# Ranking nanobody variants against a BrnT family toxin

The target was a BrnT family toxin from Pseudomonadota: MEISFDPDKSERNEIERGLSFTLVEEMDWTAIIIEEDIRKEYGERRYEVLGMIEDRLHVVVFTPRGDRIHVISLRKANLREVKRYDENT

Starting nanobody, numbered sequentially along the chain: DVQLVESGGGLVQPGGSLRLSCAASGFVSSLALMGWFRQAPGKEREFIGSIMLASNYTFYAVSEKGRFTISRDNSKNTLYLQMNSLRPEDTAVYYCAAFPDARRPNARNYWGQGTLVTVSS

Predicted structure:
Amino acid sequence: MEISFDPDKSERNEIERGLSFTLVEEMDWTAIIIEEDIRKEYGERRYEVLGMIEDRLHVVVFTPRGDRIHVISLRKANLREVKRYDENT
Amino acid sequence: DVQLVESGGGLVQPGGSLRLSCAASGFVSSLALMGWFRQAPGKEREFIGSIMLASNYTFYAVSEKGRFTISRDNSKNTLYLQMNSLRPEDTAVYYCAAFPDARRPNARNYWGQGTLVTVSS
């Protein structure tokens, strides 16, 4: 899938968490959990997706922009999120 | 529950066009996202593109941009995949999927049965 992101944010995320935003291109969209973030309306909609990247569950936050999704954040899922994922997929 | 039924698959010559339909019924108001996927023989299921239902925003896999277009008829709860400039490597079973907003209790993902597209001379 085509993504965009702030290069400085992605680099910081890679340094701090070991996760470049480019990893979102590898997410398995066949088995995702998606939630719209309705609590923050800044002229664009934000979405939180739980999905597998390789063999580990991750959480990505993105917003649609142009013909791409714009990645805002990426992290590994915590234990509660893994449990929620397993119960709903 | 949501039911998804794909249709429109068939045999088409290289360079041809085909439009697939996915009719959604049931609790369609619970859905956040719908999308198209395909699986060619011996390959993993591949993401083609999707639409965010609240905004009608579409996005696509890199490889399919420019040839495939997703659209939706809200009055019929039907998702479309317009495929142009078809190639033999587009031969696959095409699946429609629906993803509810996870804030709803007991949310689950839904899949259609698939529709076969064969691109051959």

All structures and binding outcomes here were computed, not measured.

1. In the computational screen, Y57S was predicted to strengthen binding greatly over the starting design. In the binder's CDR2, Tyr57 had lain against the target loop at Pro64, Arg65 and Gly66, hydrogen bonding to the backbone of Arg65, Gly66 and Arg68. Serine kept only the Pro64 contact, while binder Ala54 gained contact with target Arg45, and binder Phe59 with target Arg68. The smaller side chain may have let its neighbours settle more comfortably, outweighing the lost hydrogen bonds. Y57S was carried forward.

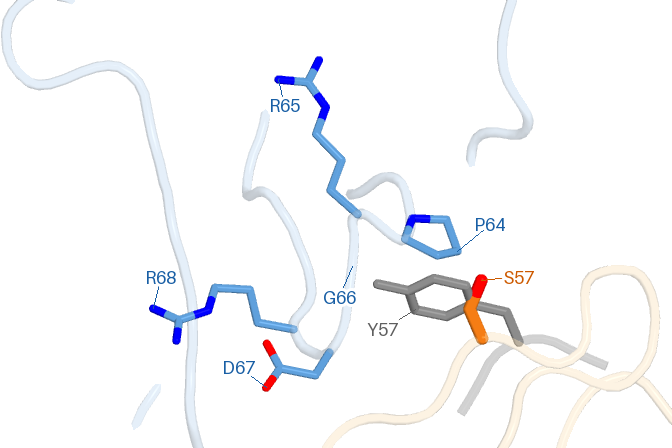
Y57S beside target Pro64 to Arg68, with the old side chain gray, the new one orange and target residues blue. These views use one predicted model apiece and draw its polar contacts as dashes; the description keeps to bonds found in a majority of the models.

2. Adding M52L and R104Y together would probably improve binding over the best design so far. In CDR2, Leu52 kept methionine's contacts with target Tyr47 and Phe62 and added Pro64, while binder Ala32 and Leu33 came against target Ile34. CDR3 position 104 had no stable target contact before or after. Branched leucine may have fitted the hydrophobic patch better, but neither substitution was tested alone. Both were carried forward.

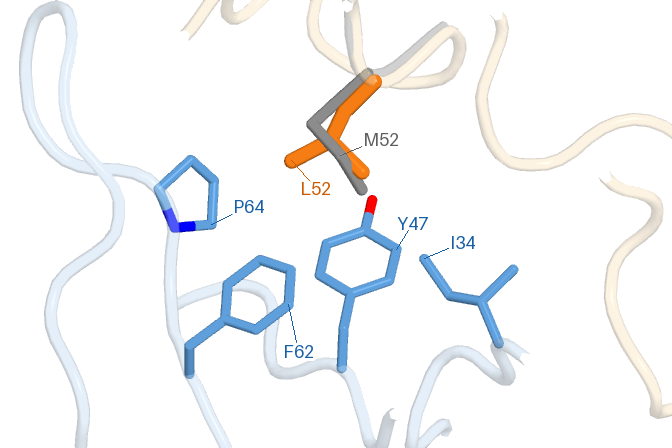
M52L with target Ile34, Tyr47, Phe62 and Pro64.

3. For L31I, the predicted consequence for complex formation was essentially no difference. Neither side chain at this CDR1 position held a lasting contact with the target, and binder Ala32 lost its contact with target Ile34 at no evident cost. Leu31 stayed.

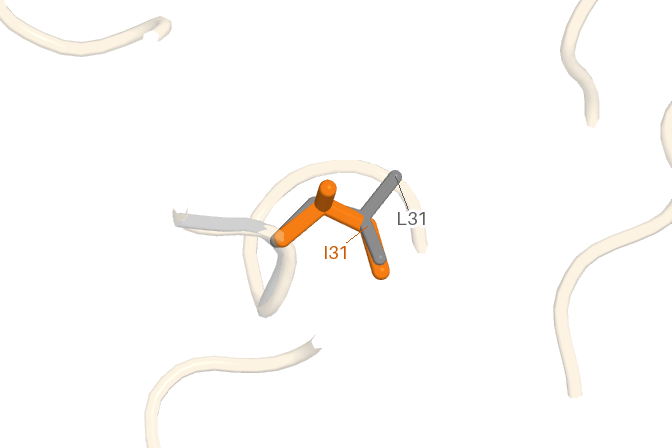
L31I, with no target residue near enough to draw.

4. A102S, applied to the best design so far, yielded a binder of about equal predicted affinity. This CDR3 residue kept its backbone-to-backbone hydrogen bond with Ile34 on a target strand, and serine added hydrogen bonds to target Glu35 and Arg84. These may only have repaid the cost of taking polar groups out of water. The substitution was not kept.

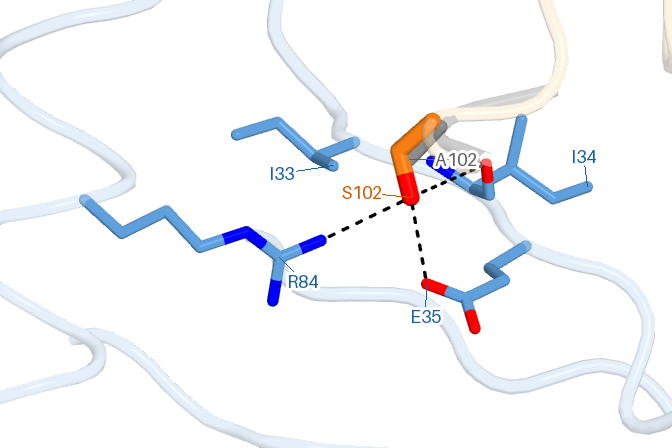
A102S with target Ile33, Ile34, Glu35 and Arg84.

5. In the screen, F59Q with D101Q was predicted to weaken binding. In CDR2, Phe59 had touched target Met1, Trp29, Arg68 and Ile69, whereas glutamine reached only Met1 and Ile69. In CDR3, Gln101 preserved aspartate's hydrogen bond to the target Glu36 backbone but lost its packing against Glu35. Binder Arg103 also left target Ile38 and formed a salt bridge with Glu35. Either the missing ring or the CDR3 rearrangement could have been responsible, and both substitutions were dropped.

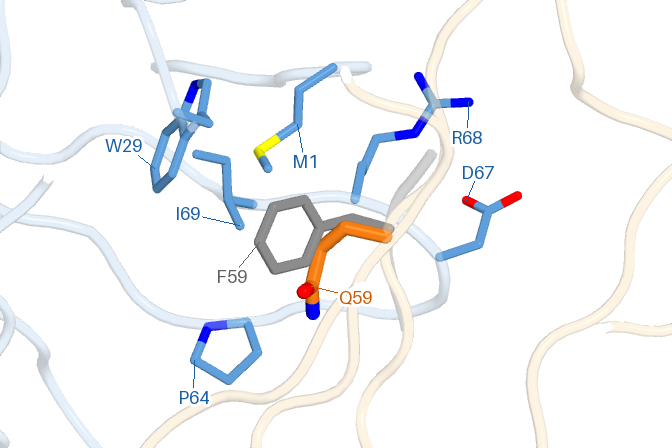
F59Q with target Met1, Trp29, Arg68 and Ile69.

6. If A102V were made, binding would probably be much the same. Valine retained the backbone hydrogen bond to target Ile34 and added packing against Ile33 and Glu35, while binder Leu52 lost contact with target Phe62. There seemed to be room for a branched side chain but no net reward, so Ala102 remained.

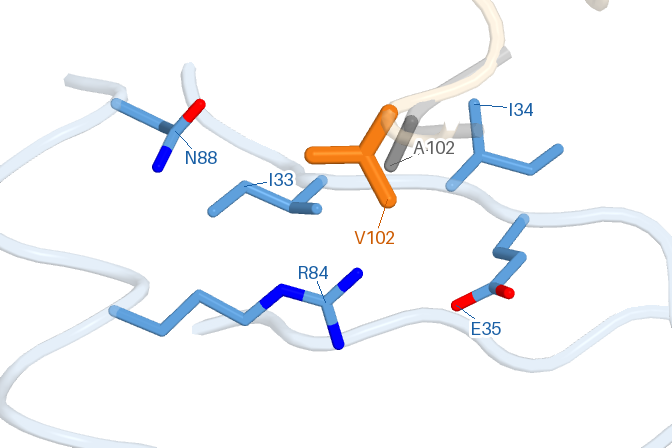
A102V with target Ile33 to Glu35, Arg84 and Asn88.

7. The modelled effect of F59H on complex formation was negligible. Histidine gave up target Trp29 but kept Met1, Arg68 and Ile69, touched Asp67 and hydrogen bonded to the Arg68 backbone. A flat, more polar ring could apparently stand in for phenylalanine here, though it was not adopted.

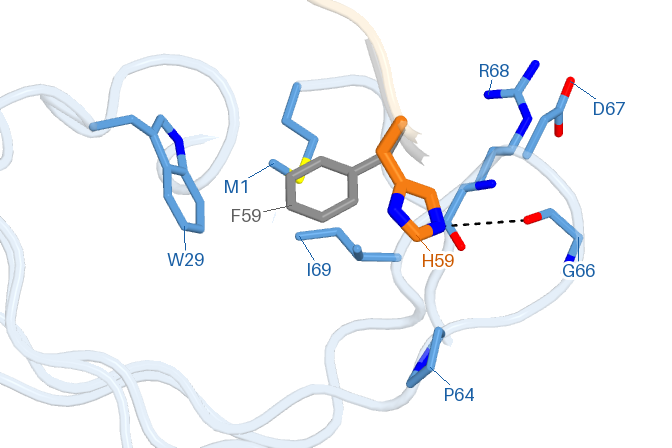
F59H with target Met1, Trp29, Asp67, Arg68 and Ile69.

8. A102G gave a design predicted to be roughly equivalent to the best design so far. Glycine maintained the backbone pairing with target Ile34 and added a hydrogen bond from its backbone to target Arg84. With alanine, serine, valine and glycine all comparable, this position appeared to work through its main chain. Alanine was retained.

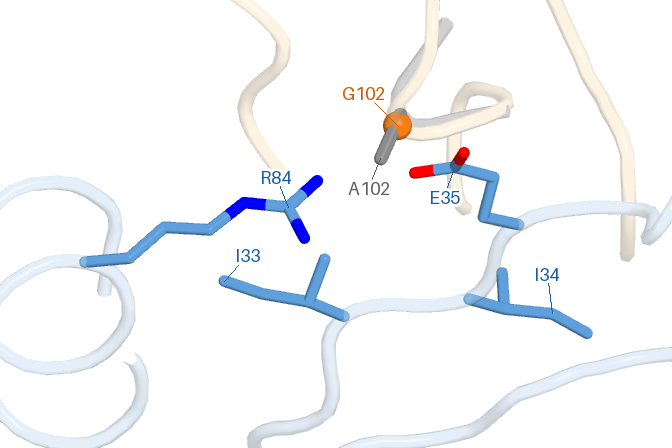
A102G with target Ile33, Ile34, Glu35 and Arg84.

9. Screened together, F59M and D101L were predicted to weaken binding. Met59 kept target Met1, Arg68 and Ile69 but missed Trp29. Leu101 rested against target Glu35 and Glu36, but its nonpolar side chain could not hydrogen bond to the Glu36 backbone, and binder Arg103 again left target Ile38. Because His59 had lost Trp29 without penalty, that contact alone was an unlikely explanation. The two effects could not be separated, and neither substitution was kept.

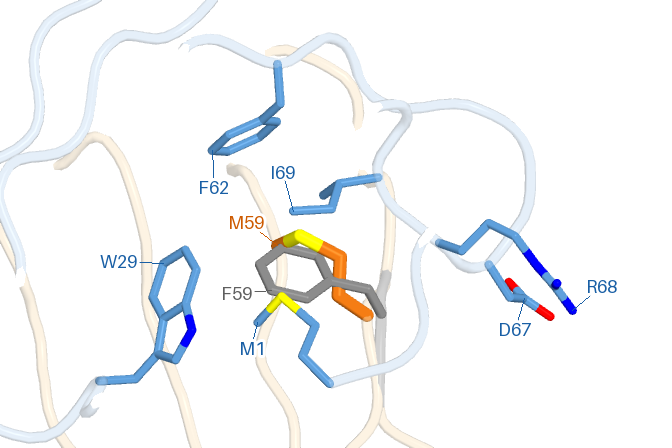
F59M with target Met1, Trp29, Arg68 and Ile69.

10. With F59R alone, binding would probably be compromised. Arginine formed a salt bridge with target Glu25 and still touched Trp29 and Ile69, but no longer packed against Met1 or Arg68. The ion pair apparently did not make up for placing a flexible, charged side chain on a largely hydrophobic patch that suited a ring. Phe59 stayed.

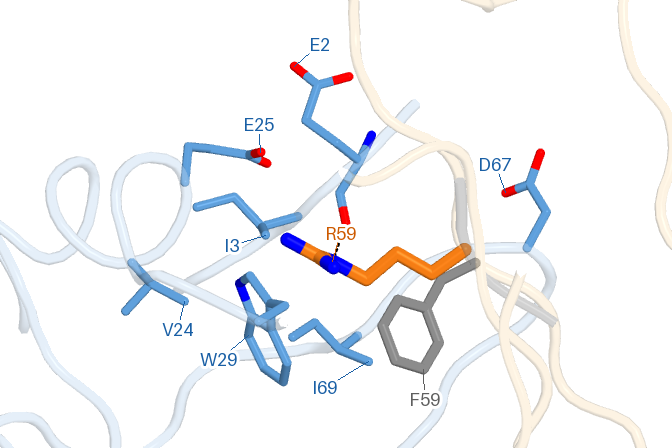
F59R with target Glu25, Trp29 and Ile69.

11. For R103Y combined with N109F, the predicted consequence was a large loss of binding. In CDR3, Arg103 had packed against target Glu35 and Ile38 and formed a salt bridge with Glu36, while Asn109 had hydrogen bonded to the target Ile32 backbone. The variant could not be placed reliably on the target, so its contacts were unknown. Removing a positive charge beside an acidic stretch was one plausible cause. The pair was discarded.

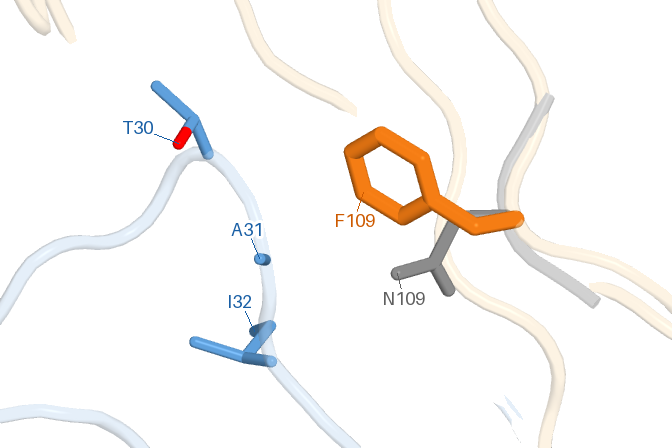
N109F, with the variant overlaid on the earlier design's pose, beside target Thr30, Ala31 and Ile32.

12. N109V yielded a binder expected to be on a par with the best design so far. Valine lost the hydrogen bond to target Ile32 and only grazed Thr30, while the backbone of binder Ala107 gained a hydrogen bond to target Asn88. The asparagine's bond therefore looked dispensable or replaceable. The substitution was not carried forward.

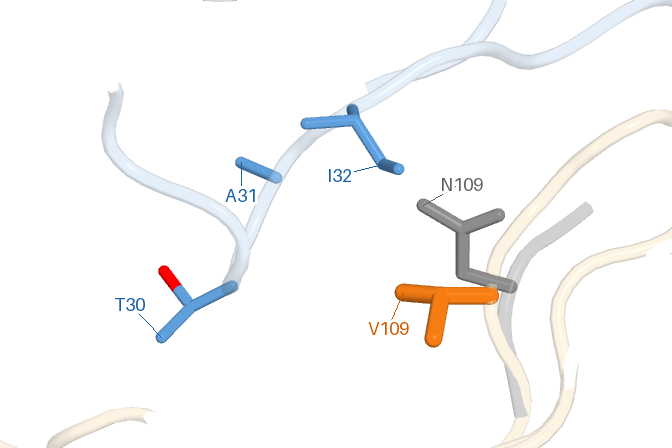
N109V with target Thr30, Ala31 and Ile32.

13. In the screen, L33M was predicted to leave binding about unchanged. At this CDR1 position, methionine lay against target Trp29 and Ile34 just as leucine had. Either medium-sized hydrophobic side chain seemed adequate, and Leu33 remained.

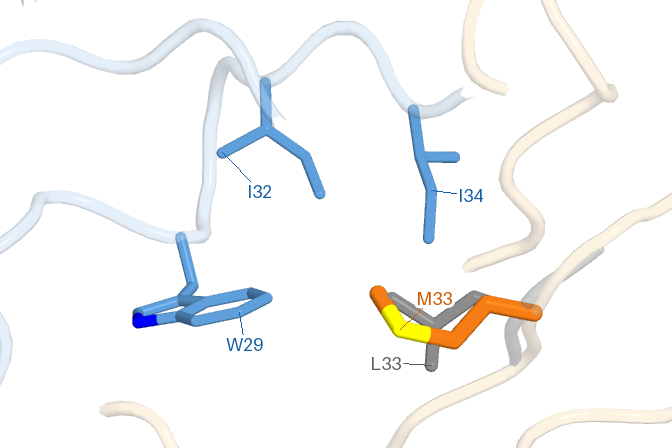
L33M with target Trp29, Ile32 and Ile34.

14. Were P100I introduced, binding would probably be unaffected. Proline and isoleucine both merely brushed target Ile34, suggesting that this CDR3 position contributed little directly and did not need proline's rigidity. The best design so far stood.

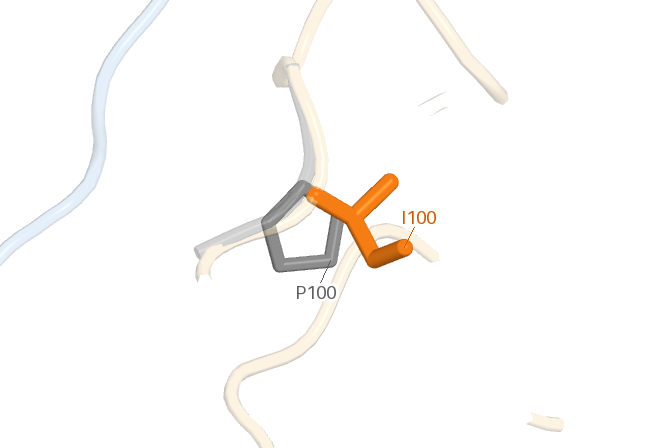
P100I, with no target residue near enough to draw.

15. The computed effect of D101A with N109E on complex formation was a loss. Ala101 gave up the hydrogen bond to the target Glu36 backbone and Glu109 the one to Ile32, leaving both with only glancing contacts. Binder Arg103 once more left target Ile38 and formed a salt bridge with Glu35. Every design replacing Asp101 shared this shift and ranked worse, which hinted that aspartate helped organize CDR3, although each carried a second substitution. The pair was rejected.

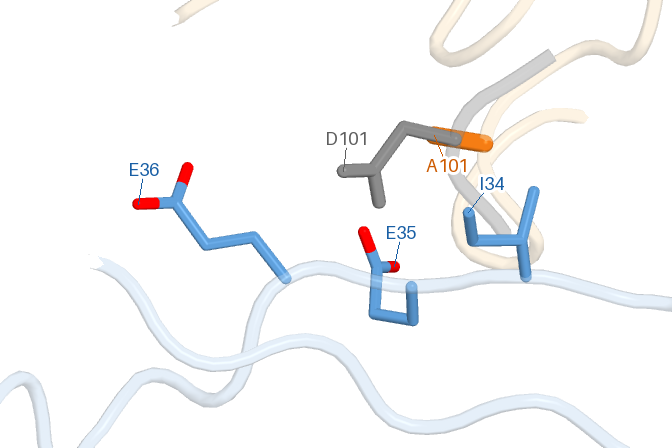
D101A with target Ile34, Glu35 and Glu36.

16. L53P produced a binder of much the same modelled affinity. Neither residue at this CDR2 position engaged the target consistently, though neighbouring Ala54 lost its contact with target Arg45. The loop seemed to tolerate proline's restricted backbone, but Leu53 was retained.

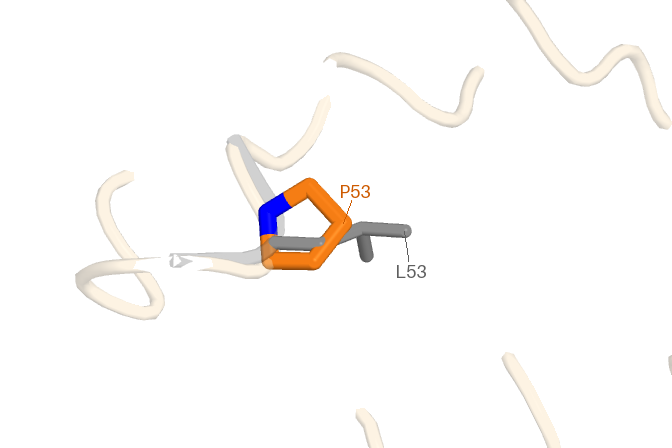
L53P, with no target residue near enough to draw.

17. When screened, S55N was predicted to make no real difference to binding. Both small polar side chains in CDR2 only skimmed target Arg45 and Pro64, consistent with a position at the rim of the interface. Ser55 stayed.

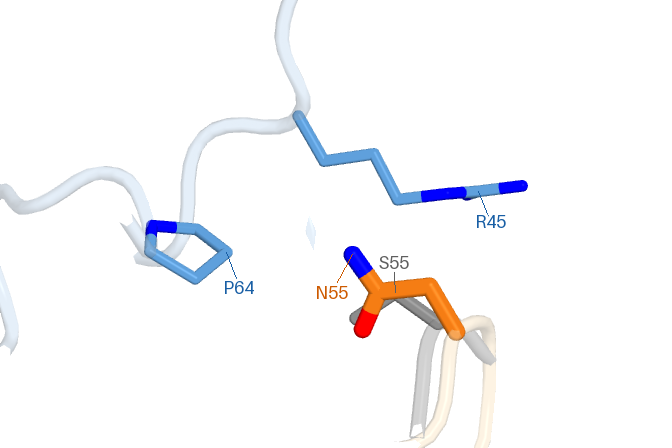
S55N with target Arg45 and Pro64.

18. If F99M and N109W were made together, binding would probably stay about level. In CDR3, Met99 kept phenylalanine's contact with target Ile32 and added Ile33. Trp109 traded the hydrogen bond to the target Ile32 backbone for one to the Trp29 backbone, and packed against Thr30 and Ile32. Binder Ala32 and Leu33 lost target Ile34, perhaps offsetting those gains. Tolerance of a large ring here pointed toward R103Y as the problem in design 11, without proving it. Neither substitution was kept.

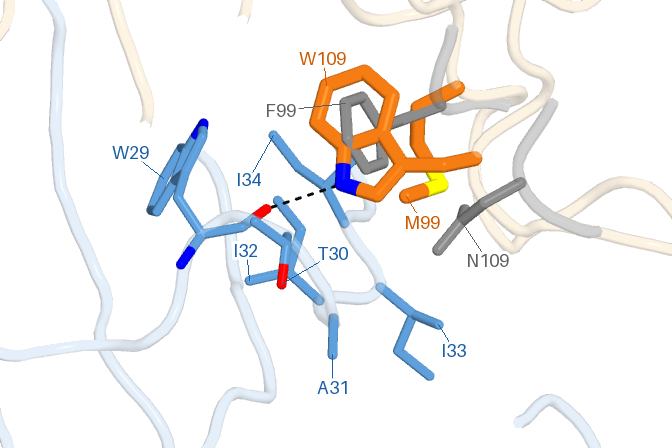
N109W and F99M with target Trp29 to Ile34.

The best design overall was design 2, which carried Y57S, M52L and R104Y and was predicted, with a confidently modelled interface, to bind far better than the start.

Final sequence: DVQLVESGGGLVQPGGSLRLSCAASGFVSSLALMGWFRQAPGKEREFIGSILLASNSTFYAVSEKGRFTISRDNSKNTLYLQMNSLRPEDTAVYYCAAFPDARYPNARNYWGQGTLVTVSS

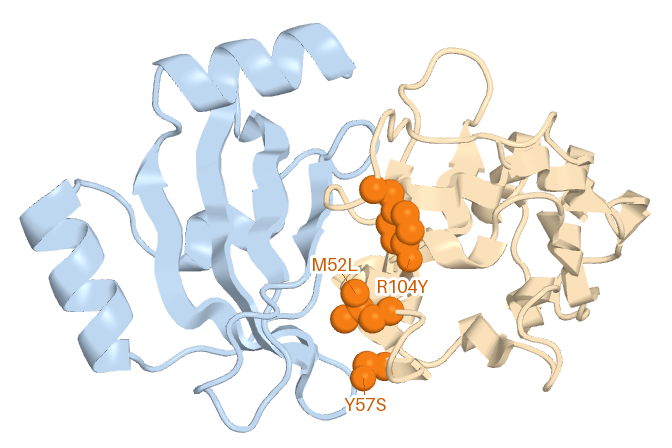
The final complex, with the target pale blue, the binder pale orange and side chains differing from the start as orange spheres.

The predictions favored a largely hydrophobic binding face. Framework Phe37, Phe47 and Trp111 covered the target around Trp29 and Thr30, while binder Leu33 and Phe99 met target Ile34 and Ile32. In CDR2, the clearest preference was for small serine over tyrosine at 57, beside target Pro64. A flat ring was favored at 59, against target Met1 and Ile69. Leucine at 52 suited target Tyr47, Phe62 and Pro64, though it shared its credit with R104Y.

Along the target strand from Ile34 to Glu36, the predictions favored backbone pairing at binder position 102 and, on evidence from paired substitutions only, keeping acidic Asp101 and basic Arg103. Binder positions 31, 53, 55 and 100 were indifferent to the substitutions tried, and extra contacts at 102 or 109 brought no predicted gain. The changes to avoid were restoring tyrosine at 57, placing arginine at 59 and, more tentatively, removing the charged side chains at 101 and 103.